# Fitting an antibody to the strands of KhpA

KhpA is a small bacterial RNA-binding protein. The site considered here lies mostly along its beta strands, where hydrophobic side chains sit among polar and charged ones. The binder is an antibody Fv, made of heavy (VH) and light (VL) variable domains.

Target sequence: MKSLVEHIAKALVDEPDEVLVTEQQEGDTLSITLYVHPSDVGKVIGKQGRTAKAMRSLVYAAAVPEHKRVRLDIVD

Starting design: VH: QVQLQESGPGLVKPSQTLSLTCSFSGFSLSDEGVGVGWIRQPSGKGLEWLAHINDFGDTSYNPSLKSRLTISKDTSKNQVSLKITSVTAADTAVYFCARLIRTEHYFDSWGQGTLVTVSS VL: DIQMTQSTSSLSASVGDRVTITCRASQSVRFLLNWYQQKPGKAVKLLIYWASRLQSGVPSRFSGSGSGTDYTLTISSLQQEDFATYFCQQGLNLPYTFGQGTKLEIK

Co-folded model of the target and the binder:
Amino acid sequence: MKSLVEHIAKALVDEPDEVLVTEQQEGDTLSITLYVHPSDVGKVIGKQGRTAKAMRSLVYAAAVPEHKRVRLDIVD
Amino acid sequence: QVQLQESGPGLVKPSQTLSLTCSFSGFSLSDEGVGVGWIRQPSGKGLEWLAHINDFGDTSYNPSLKSRLTISKDTSKNQVSLKITSVTAADTAVYFCARLIRTEHYFDSWGQGTLVTVSS
Amino acid sequence: DIQMTQSTSSLSASVGDRVTITCRASQSVRFLLNWYQQKPGKAVKLLIYWASRLQSGVPSRFSGSGSGTDYTLTISSLQQEDFATYFCQQGLNLPYTFGQGTKLEIK
């Protein structure tokens, strides 16, 4: 999960070296948090949150074969 | 204004269960992006994170104590509880509860702490 | 676990001094490094989050810097109320871990 989110975020932003993805197990949920440079927050969220929603959908779909609960948070 | 306050038994005998309650105001665990955690400090020593519970009810425990720890919440009462089973003298410490900003990974408001002594 | 080391356990200084407190992580914590102030009998206070971000209500004489494994907390002109113990904490991985603390004492 971490590398998938990291790869997508680096492709979207102007400061790819500032991309950080954390992955923490919290109970039964794998909590994934994406950090980007403040100037890139709009690029990962997208208009009306559409890019963030698409990224969440990909992460949730990738979790289905492993029967995992996942959460993706984008820190702005 | 965010405020947290710990309550506990003060004195606990070895092998017993230590029960702590954090009562807080100025926020709710139904609010997005928050949690409540427990941190302890033995006399003259550093701080040790024990556990936290987030707004979704997910729990996280320090692996060094995981089998002995249980954290729970009562959202309607603005309370979070911690139990530590089978206590020893090593569990003597000041116990703090603190608000976790979940995705930012820091504790922005702390209680003043409550001393728990494990002694025969 | 990521170990946080504050190599100085106590430090003596006078009001008006510039003070620097250091913290080293056993592996990179990127910018997920926080600083706290503790006074006896008082609630612990967050000072700096994400290495360099000043918490609301904290005086501007406090600043944080560093990256990777090496971080510093600086007090540009020490005040009477700044005599306390200071802890760093990493937020990158669970378990969250703290440095052992640096006690700042009156000279």

All structures and binding effects described here come from computer prediction, not laboratory measurement. Numbering runs sequentially along each chain, without an antibody numbering scheme. Each variant is built on and compared with the reference, meaning the best design so far.

## The Leu20 patch and the charged surface around Arg71

At the start, VL Phe31 rests against target Leu20 and Tyr35, and VL Leu94 against target Gln24. Is binding diminished in the VL Phe31Asn, VL Leu94Trp variant?

Result: Yes, predicted binding is greatly diminished, and the antibody has no reliable placement. Asparagine may cover the hydrophobic patch poorly, or tryptophan may crowd Gln24.

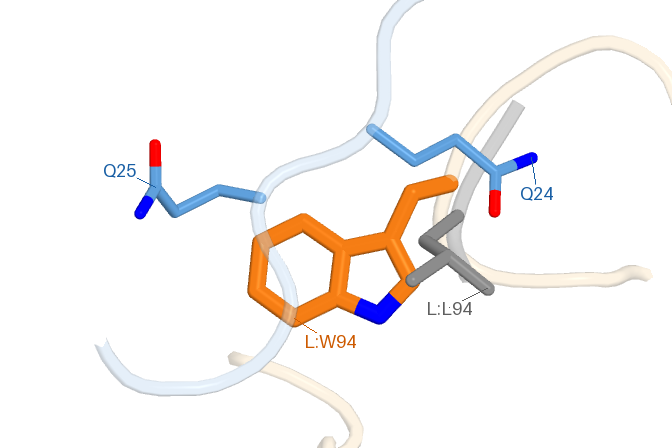
VL Leu94Trp overlaid on the reference pose, with the old side chain in gray, the new one in orange, and target Gln24 and Gln25 in blue. Dashes in these pictures mark polar contacts in a single prediction; the description keeps to bonds found in a majority of the models.

VH Phe56 lies against target Arg71, and VL Arg30 against target Leu20. Is binding better after VH Phe56Lys and VL Arg30Asn, or not?

Result: Not. It is predicted to be far worse, with no dependable pose. An aromatic ring is a good neighbor for arginine, whereas lysine could repel it, though the VL edit may also contribute.

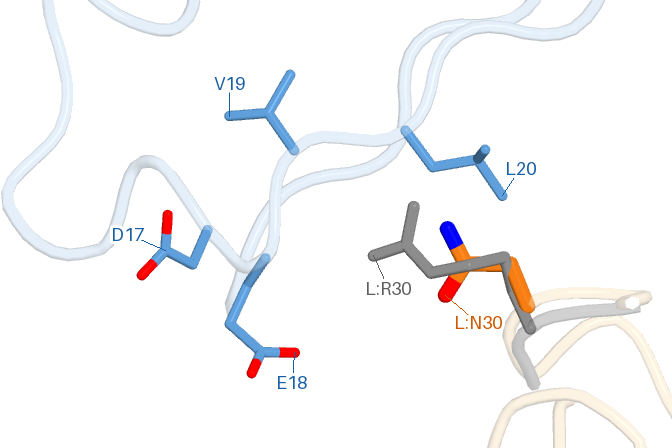
VL Arg30Asn beside target Asp17, Glu18, Val19 and Leu20.

VH Asn54 hydrogen-bonds to target Glu26, while VL Phe31 covers target Leu20 and Tyr35. If VH Asn54His and VL Phe31Trp were adopted, would they be worth keeping?

Result: No, modelled binding declines sharply, and the docking becomes uncertain. Both replacements are larger, so one or both positions may have little room to spare.

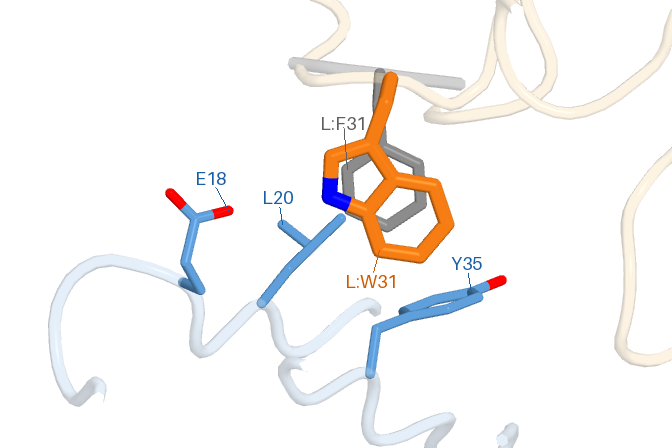
VL Phe31Trp with target Glu18, Leu20 and Tyr35.

VH Ser60 skims target Gln25, Glu26 and Gly27. VH Arg102 forms a salt bridge with target Asp73 but also sits near the like charge of target Arg71. Is binding diminished by VH Ser60Asn with VH Arg102Asp?

Result: Yes, severely in the prediction, which finds no convincing complex. A negative charge might suit Arg71, but it would probably turn the attraction to Asp73 into repulsion. The share owed to Ser60Asn is unknown.

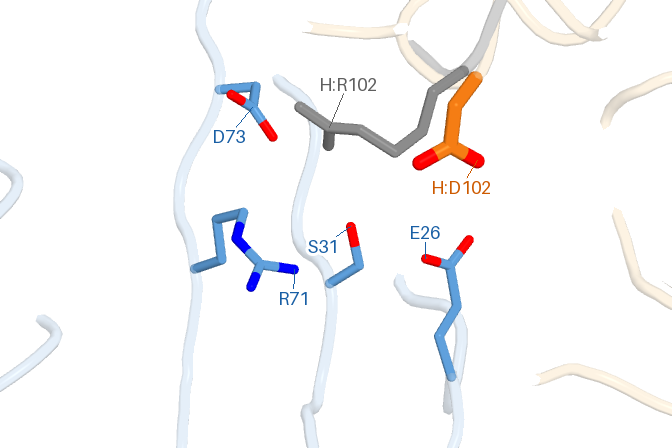
VH Arg102Asp overlaid on the reference pose, near target Glu26, Ser31, Arg71 and Asp73.

## The VH loops, from the target's C-terminus to Glu26

VH Glu104 only grazes target Tyr35 and Val75. Is binding better after VH Glu104Arg, or not?

Result: Better, yes, as computed, and this variant becomes the reference. The arginine brushes the same residues plus target Asp76, while VL Tyr96 gains a hydrogen bond to target Gln24. A positive charge may suit the acidic C-terminus, although no salt bridge appears.

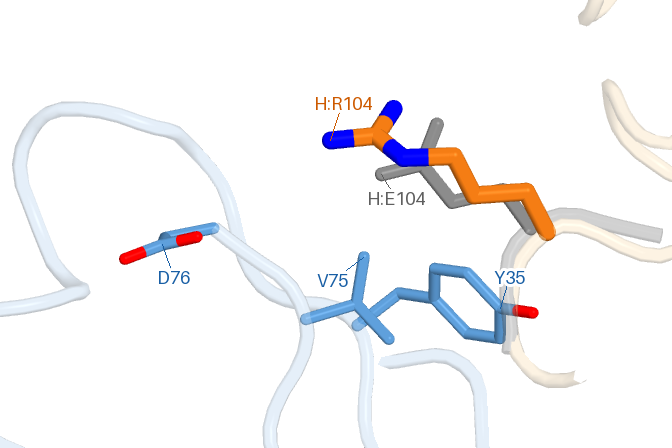
VH Glu104Arg beside target Tyr35, Val75 and Asp76.

VH Asn54 hydrogen-bonds to target Glu26. VH Asp58 presses against that glutamate despite their like charges, hydrogen-bonds to target Thr29, and forms salt bridges with target Arg69 and Arg71. Would VH Asn54Lys and VH Asp58Ala be worth keeping?

Result: No, predicted binding declines steeply. Lys54 makes a salt bridge with Glu26 and Ala58 still touches it, but the aspartate's polar links are gone and the antibody shifts. Other salt bridges form, while hydrogen bonds disappear, including those from VH Thr59 to target Gly27 and VH Thr103 to target Tyr35. New charge pairs apparently cannot replace the original fit.

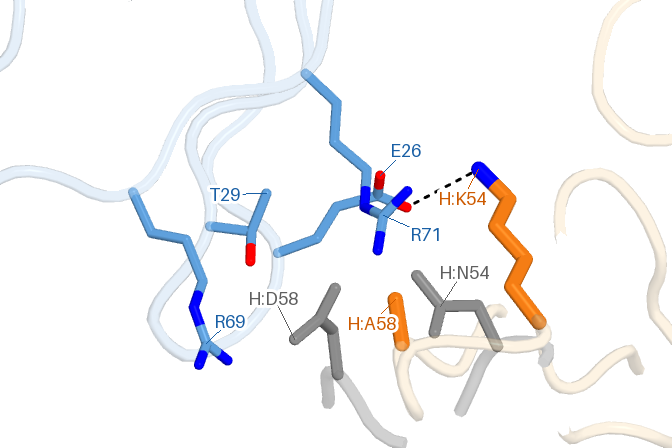
VH Asp58Ala and VH Asn54Lys among target Glu26, Thr29, Arg69 and Arg71.

In the reference, VH Asn54 retains its bond to target Glu26, and the backbone of VL Leu92 hydrogen-bonds to target Gln24. Is binding diminished in the VH Asn54Asp, VL Leu92Arg variant?

Result: Yes, it is expected to be much weaker, and no trustworthy pose emerges. Aspartate lacks asparagine's hydrogen-bond donor and could repel Glu26, though its effect is not isolated here.

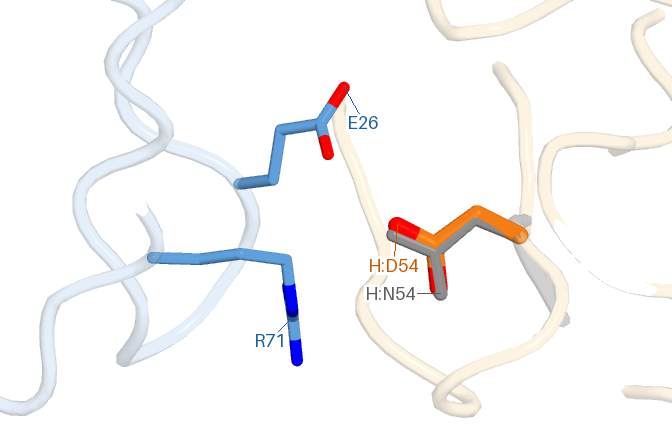
VH Asn54Asp overlaid on the reference pose, with target Glu26 and Arg71.

VH Thr103 contacts target Asp73 and hydrogen-bonds through its backbone to target Tyr35. VL Asn93 just reaches target Gln24. Is binding better after VH Thr103Asn and VL Asn93Thr, or not?

Result: Not. It is computed to be worse. Asn103 keeps the old contacts and adds target Val75, while Thr93 remains marginal. The contacts do not explain the decline.

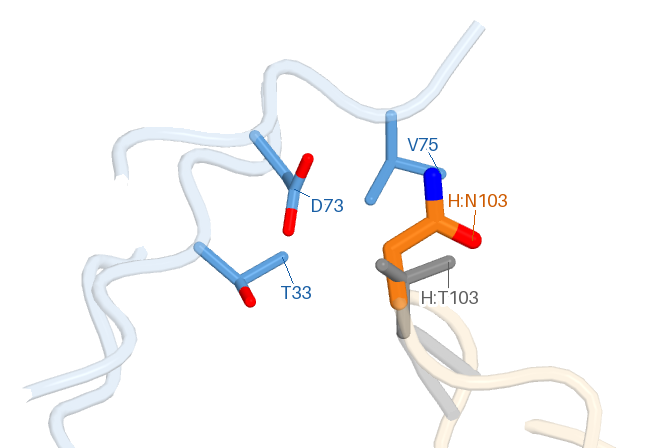
VH Thr103Asn near target Thr33, Asp73 and Val75.

VH Arg104 has only glancing contact with target Tyr35, Val75 and Asp76. If VH Arg104Asn were adopted, would it be worth keeping?

Result: No, modelled binding falls a long way, leaving the pose unresolved. Charge alone seems an insufficient explanation, since the starting design docks with a negative glutamate here. Side-chain length may matter too.

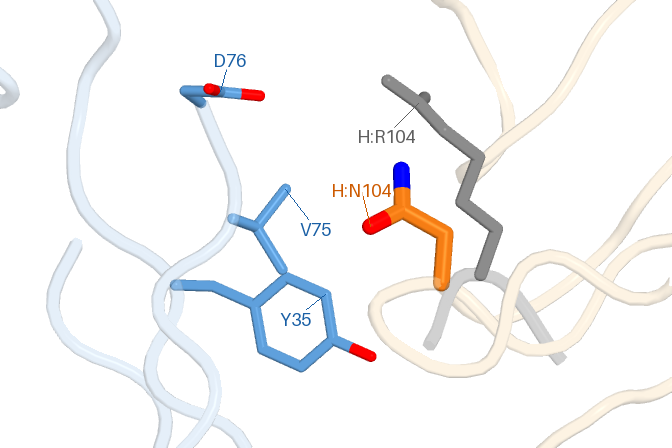
VH Arg104Asn with target Tyr35, Val75 and Asp76.

## Around Gln24

VH Phe56 leans on target Arg71, and VL Leu94 on target Gln24. Is binding diminished in the VH Phe56Lys, VL Leu94Thr variant?

Result: Yes, heavily, according to a prediction that cannot place the antibody securely. Lysine again may repel Arg71, and the shorter threonine may offer Gln24 less surface.

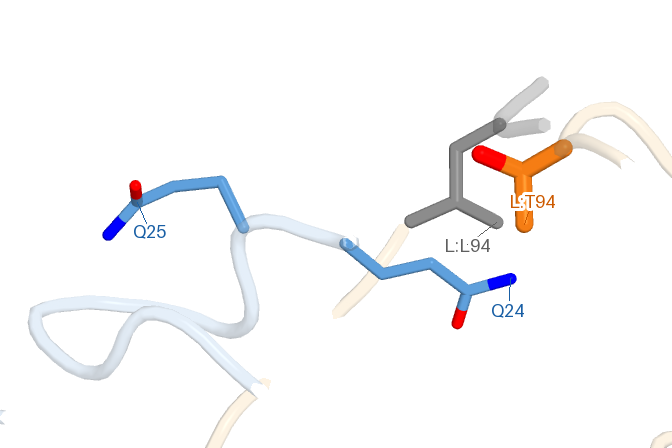
VL Leu94Thr beside target Gln24 and Gln25.

VH His105 hydrogen-bonds to target Tyr35, and the VL Leu92 backbone to target Gln24. Is binding better after VH His105Arg and VL Leu92Lys, or not?

Result: Not better; predicted binding is about the same, so the reference stays. Arg105 lies along Gln24 and hydrogen-bonds to it and to target Thr22 and Thr33, in place of Tyr35. However, VL positions 91 and 92 lose their backbone bonds to Gln24, and VH His52 loses its bond to target Glu26. Gains and losses plausibly cancel.

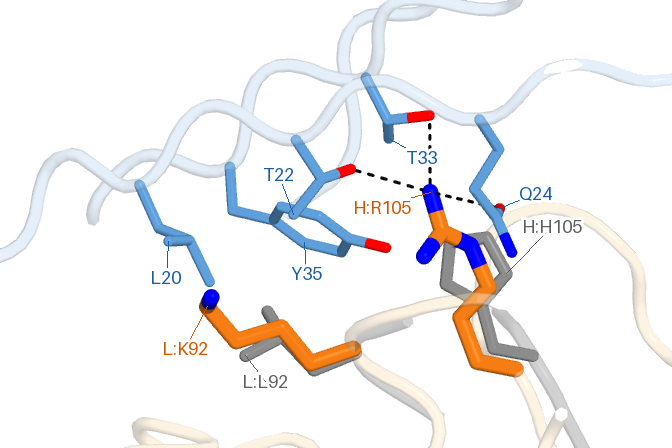
VH His105Arg and VL Leu92Lys with target Leu20, Thr22, Gln24, Thr33 and Tyr35.

VL Tyr96 both touches target Gln24 and hydrogen-bonds to it. Would VL Tyr96Pro be worth keeping for binding purposes?

Result: No, computed binding drops drastically, without a credible pose. Proline has neither tyrosine's reach nor its hydroxyl, and it may also distort the loop that meets Gln24.

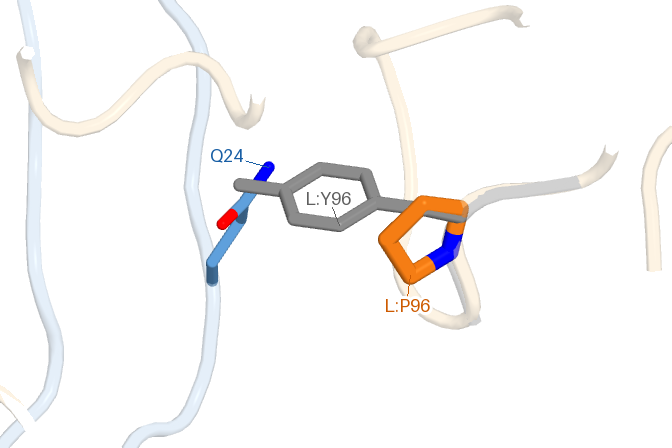
VL Tyr96Pro overlaid on the reference pose, next to target Gln24.

## The rim and the surface around Tyr35

VH Glu32 makes no consistent target contact. VL Arg30 touches target Leu20 and, in this reference, hydrogen-bonds to the backbone of target Asp17 and Val19. Is binding diminished in the VH Glu32Asp, VL Arg30Gly variant?

Result: No; it is predicted to be enhanced, and both edits enter the reference. Asp32 still has no lasting contact, and Gly30 scarcely reaches Leu20, so the contacts do not account for the gain. Glycine might let its loop settle more comfortably, but neither edit can be credited alone.

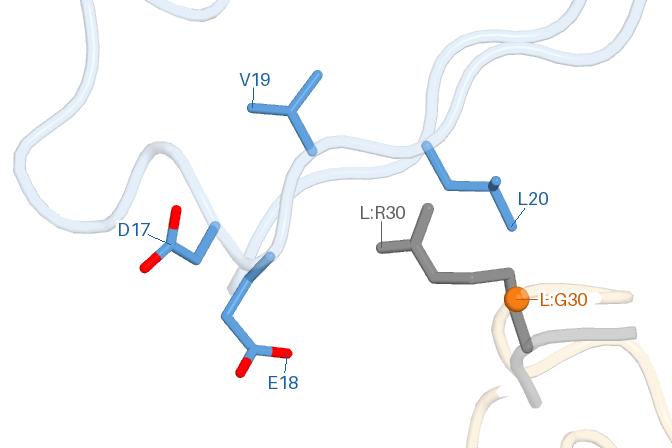
VL Arg30Gly beside target Asp17, Glu18, Val19 and Leu20.

VL Leu32 nestles against target Leu20 and Tyr35, while VL Tyr96 hydrogen-bonds to target Gln24. Is binding better after VL Leu32Gln and VL Tyr96Ile, or not?

Result: Not. It is modelled as far worse, with the antibody's position in doubt. Either mismatch could be responsible: a polar amide on a hydrophobic patch, or a hydrocarbon where there was a hydrogen bond.

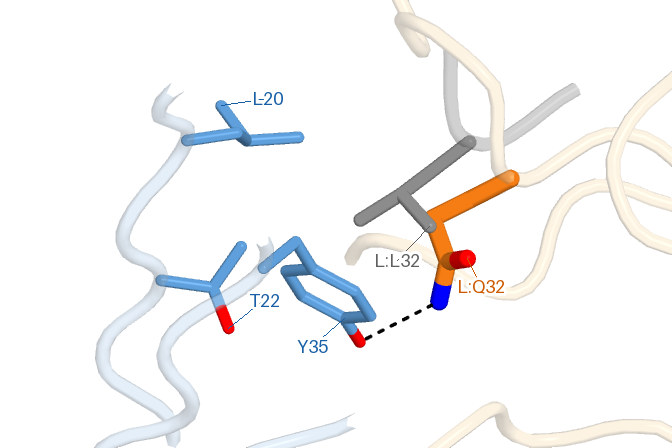
VL Leu32Gln with target Leu20, Thr22 and Tyr35.

VH Phe56 meets target Arg71, and VL Leu32 meets target Leu20 and Tyr35. If VH Phe56Gln and VL Leu32Arg were adopted, would they be worth keeping?

Result: No, expected binding declines greatly, and no well-defined complex results. Both edits replace hydrophobic side chains with polar ones, probably weakening the packing at one or both sites.

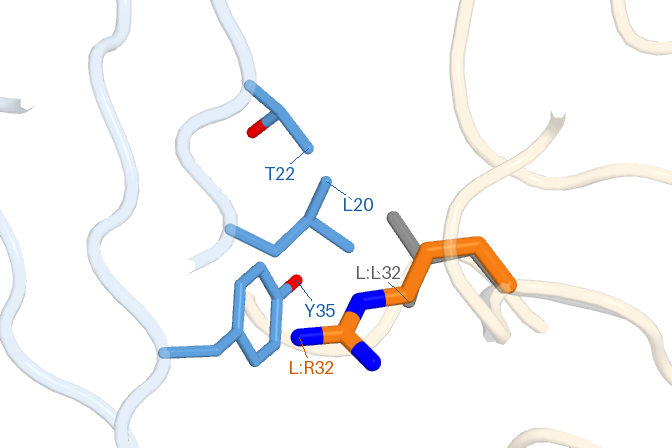
VL Leu32Arg overlaid on the reference pose, near target Leu20, Thr22 and Tyr35.

VL Trp50 spans target Tyr35 and Val75. Is binding diminished in the VL Trp50Phe variant?

Result: Yes, predicted binding is diminished. Phenylalanine keeps Tyr35 but loses Val75, while VL Arg53 gains a hydrogen bond to the backbone of target Asp76. Tryptophan's larger ring system seems valuable because it covers Tyr35 and Val75 together.

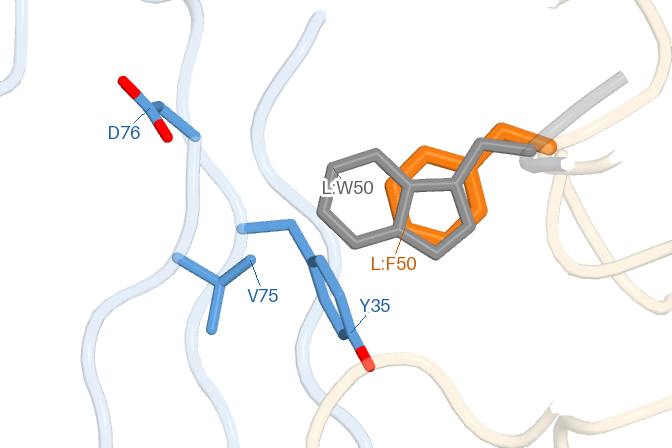
VL Trp50Phe beside target Tyr35, Val75 and Asp76.

## The Gly27 loop and the neighboring strands

VH Thr59 makes a backbone-to-backbone hydrogen bond with target Gly27, and VH His105 now hydrogen-bonds to target Thr22 and Tyr35. Is binding better after VH Thr59Lys and VH His105Lys, or not?

Result: Better, yes, in the prediction, and both edits join the reference. Lys59 preserves the backbone bond, while Lys105 switches to lying against target Gln24 and hydrogen-bonding to target Thr33. VL Trp50 gains contact with target Asp76, and VH Arg104 loses its packing against target Val75. The reach of Lys105 may help, although the edits are not tested separately.

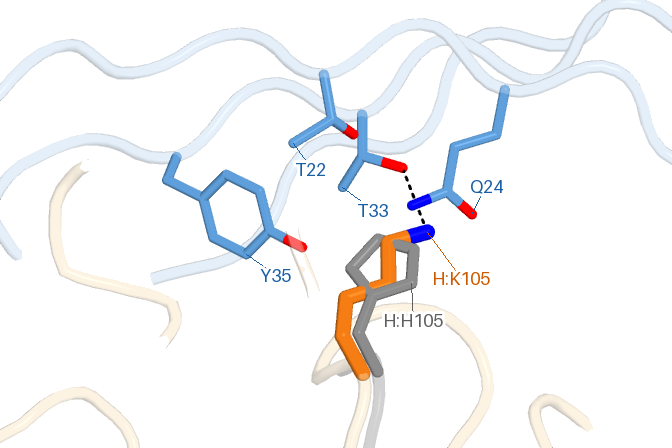
VH His105Lys among target Thr22, Gln24, Thr33 and Tyr35.

VH Ser60 lightly contacts target Gln25, Glu26 and Gly27, and the VL Gly91 backbone hydrogen-bonds to target Gln24. Would VH Ser60Asn and VL Gly91Leu be worth keeping?

Result: No, computed binding declines sharply. Asn60 settles against Glu26, but Leu91 has no stable contact. The VL Leu94 backbone gains a bond to Gln24, while VL Leu92 loses its own and VH Lys59 loses its bond to Gly27. Added bulk at either position may push the backbones out of alignment.

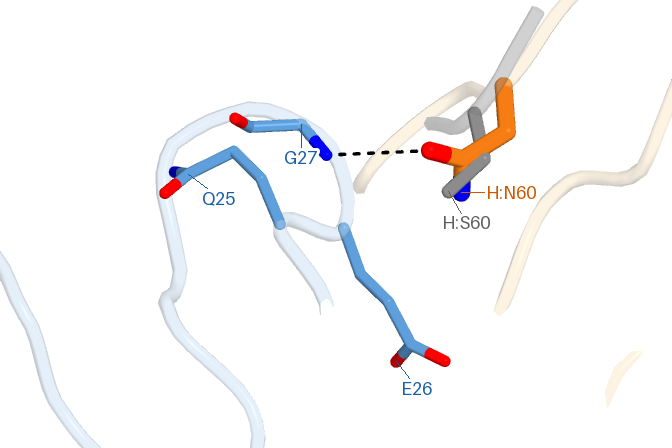
VH Ser60Asn beside target Gln25, Glu26 and Gly27.

## The whole interface

The best design overall carries VH Glu32Asp, Thr59Lys, Glu104Arg and His105Lys, together with VL Arg30Gly. It is predicted to bind far better than the start, and its interface is modelled with confidence.

Final design: VH: QVQLQESGPGLVKPSQTLSLTCSFSGFSLSDDGVGVGWIRQPSGKGLEWLAHINDFGDKSYNPSLKSRLTISKDTSKNQVSLKITSVTAADTAVYFCARLIRTRKYFDSWGQGTLVTVSS VL: DIQMTQSTSSLSASVGDRVTITCRASQSVGFLLNWYQQKPGKAVKLLIYWASRLQSGVPSRFSGSGSGTDYTLTISSLQQEDFATYFCQQGLNLPYTFGQGTKLEIK

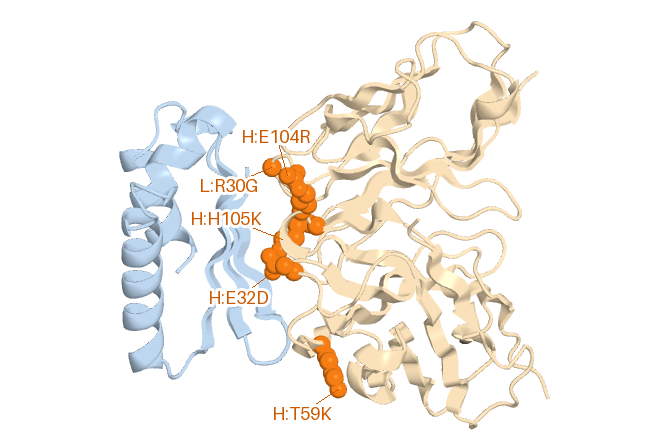
The final complex, with the target in pale blue, the binder in pale orange, and side chains that differ from the start as orange spheres.

The predictions favor hydrophobic cover for target Leu20, Tyr35 and Val75, supplied by VL Phe31, Leu32 and the broad ring of Trp50. They also favor surrounding target Gln24, with hydrogen bonds from VL Tyr96 and the backbones of VL Gly91 and Leu92, plus packing from VL Leu94.

In VH, the favored arrangement has a neutral amide at 54 for target Glu26, an aromatic ring at 56 for target Arg71, aspartate retained at 58, and arginine at 102 for target Asp73. The backbones of VH Lys59 and Thr103 hold target Gly27 and Tyr35, respectively. Long, positive side chains suit VH 104 and appear acceptable at 105, though only Arg104 has a predicted benefit shown in isolation. At the rim, VL 30 can be as small as glycine.

The predictions argue against polar replacements at the hydrophobic contacts, new acids facing target Glu26 or Asp73, proline at VL 96, and added bulk near the backbone hydrogen bonds. Many of these warnings rest on paired edits, so they are less certain for any single position. Overall, the predictions favor preserving close packing and backbone alignment over adding salt bridges at their expense.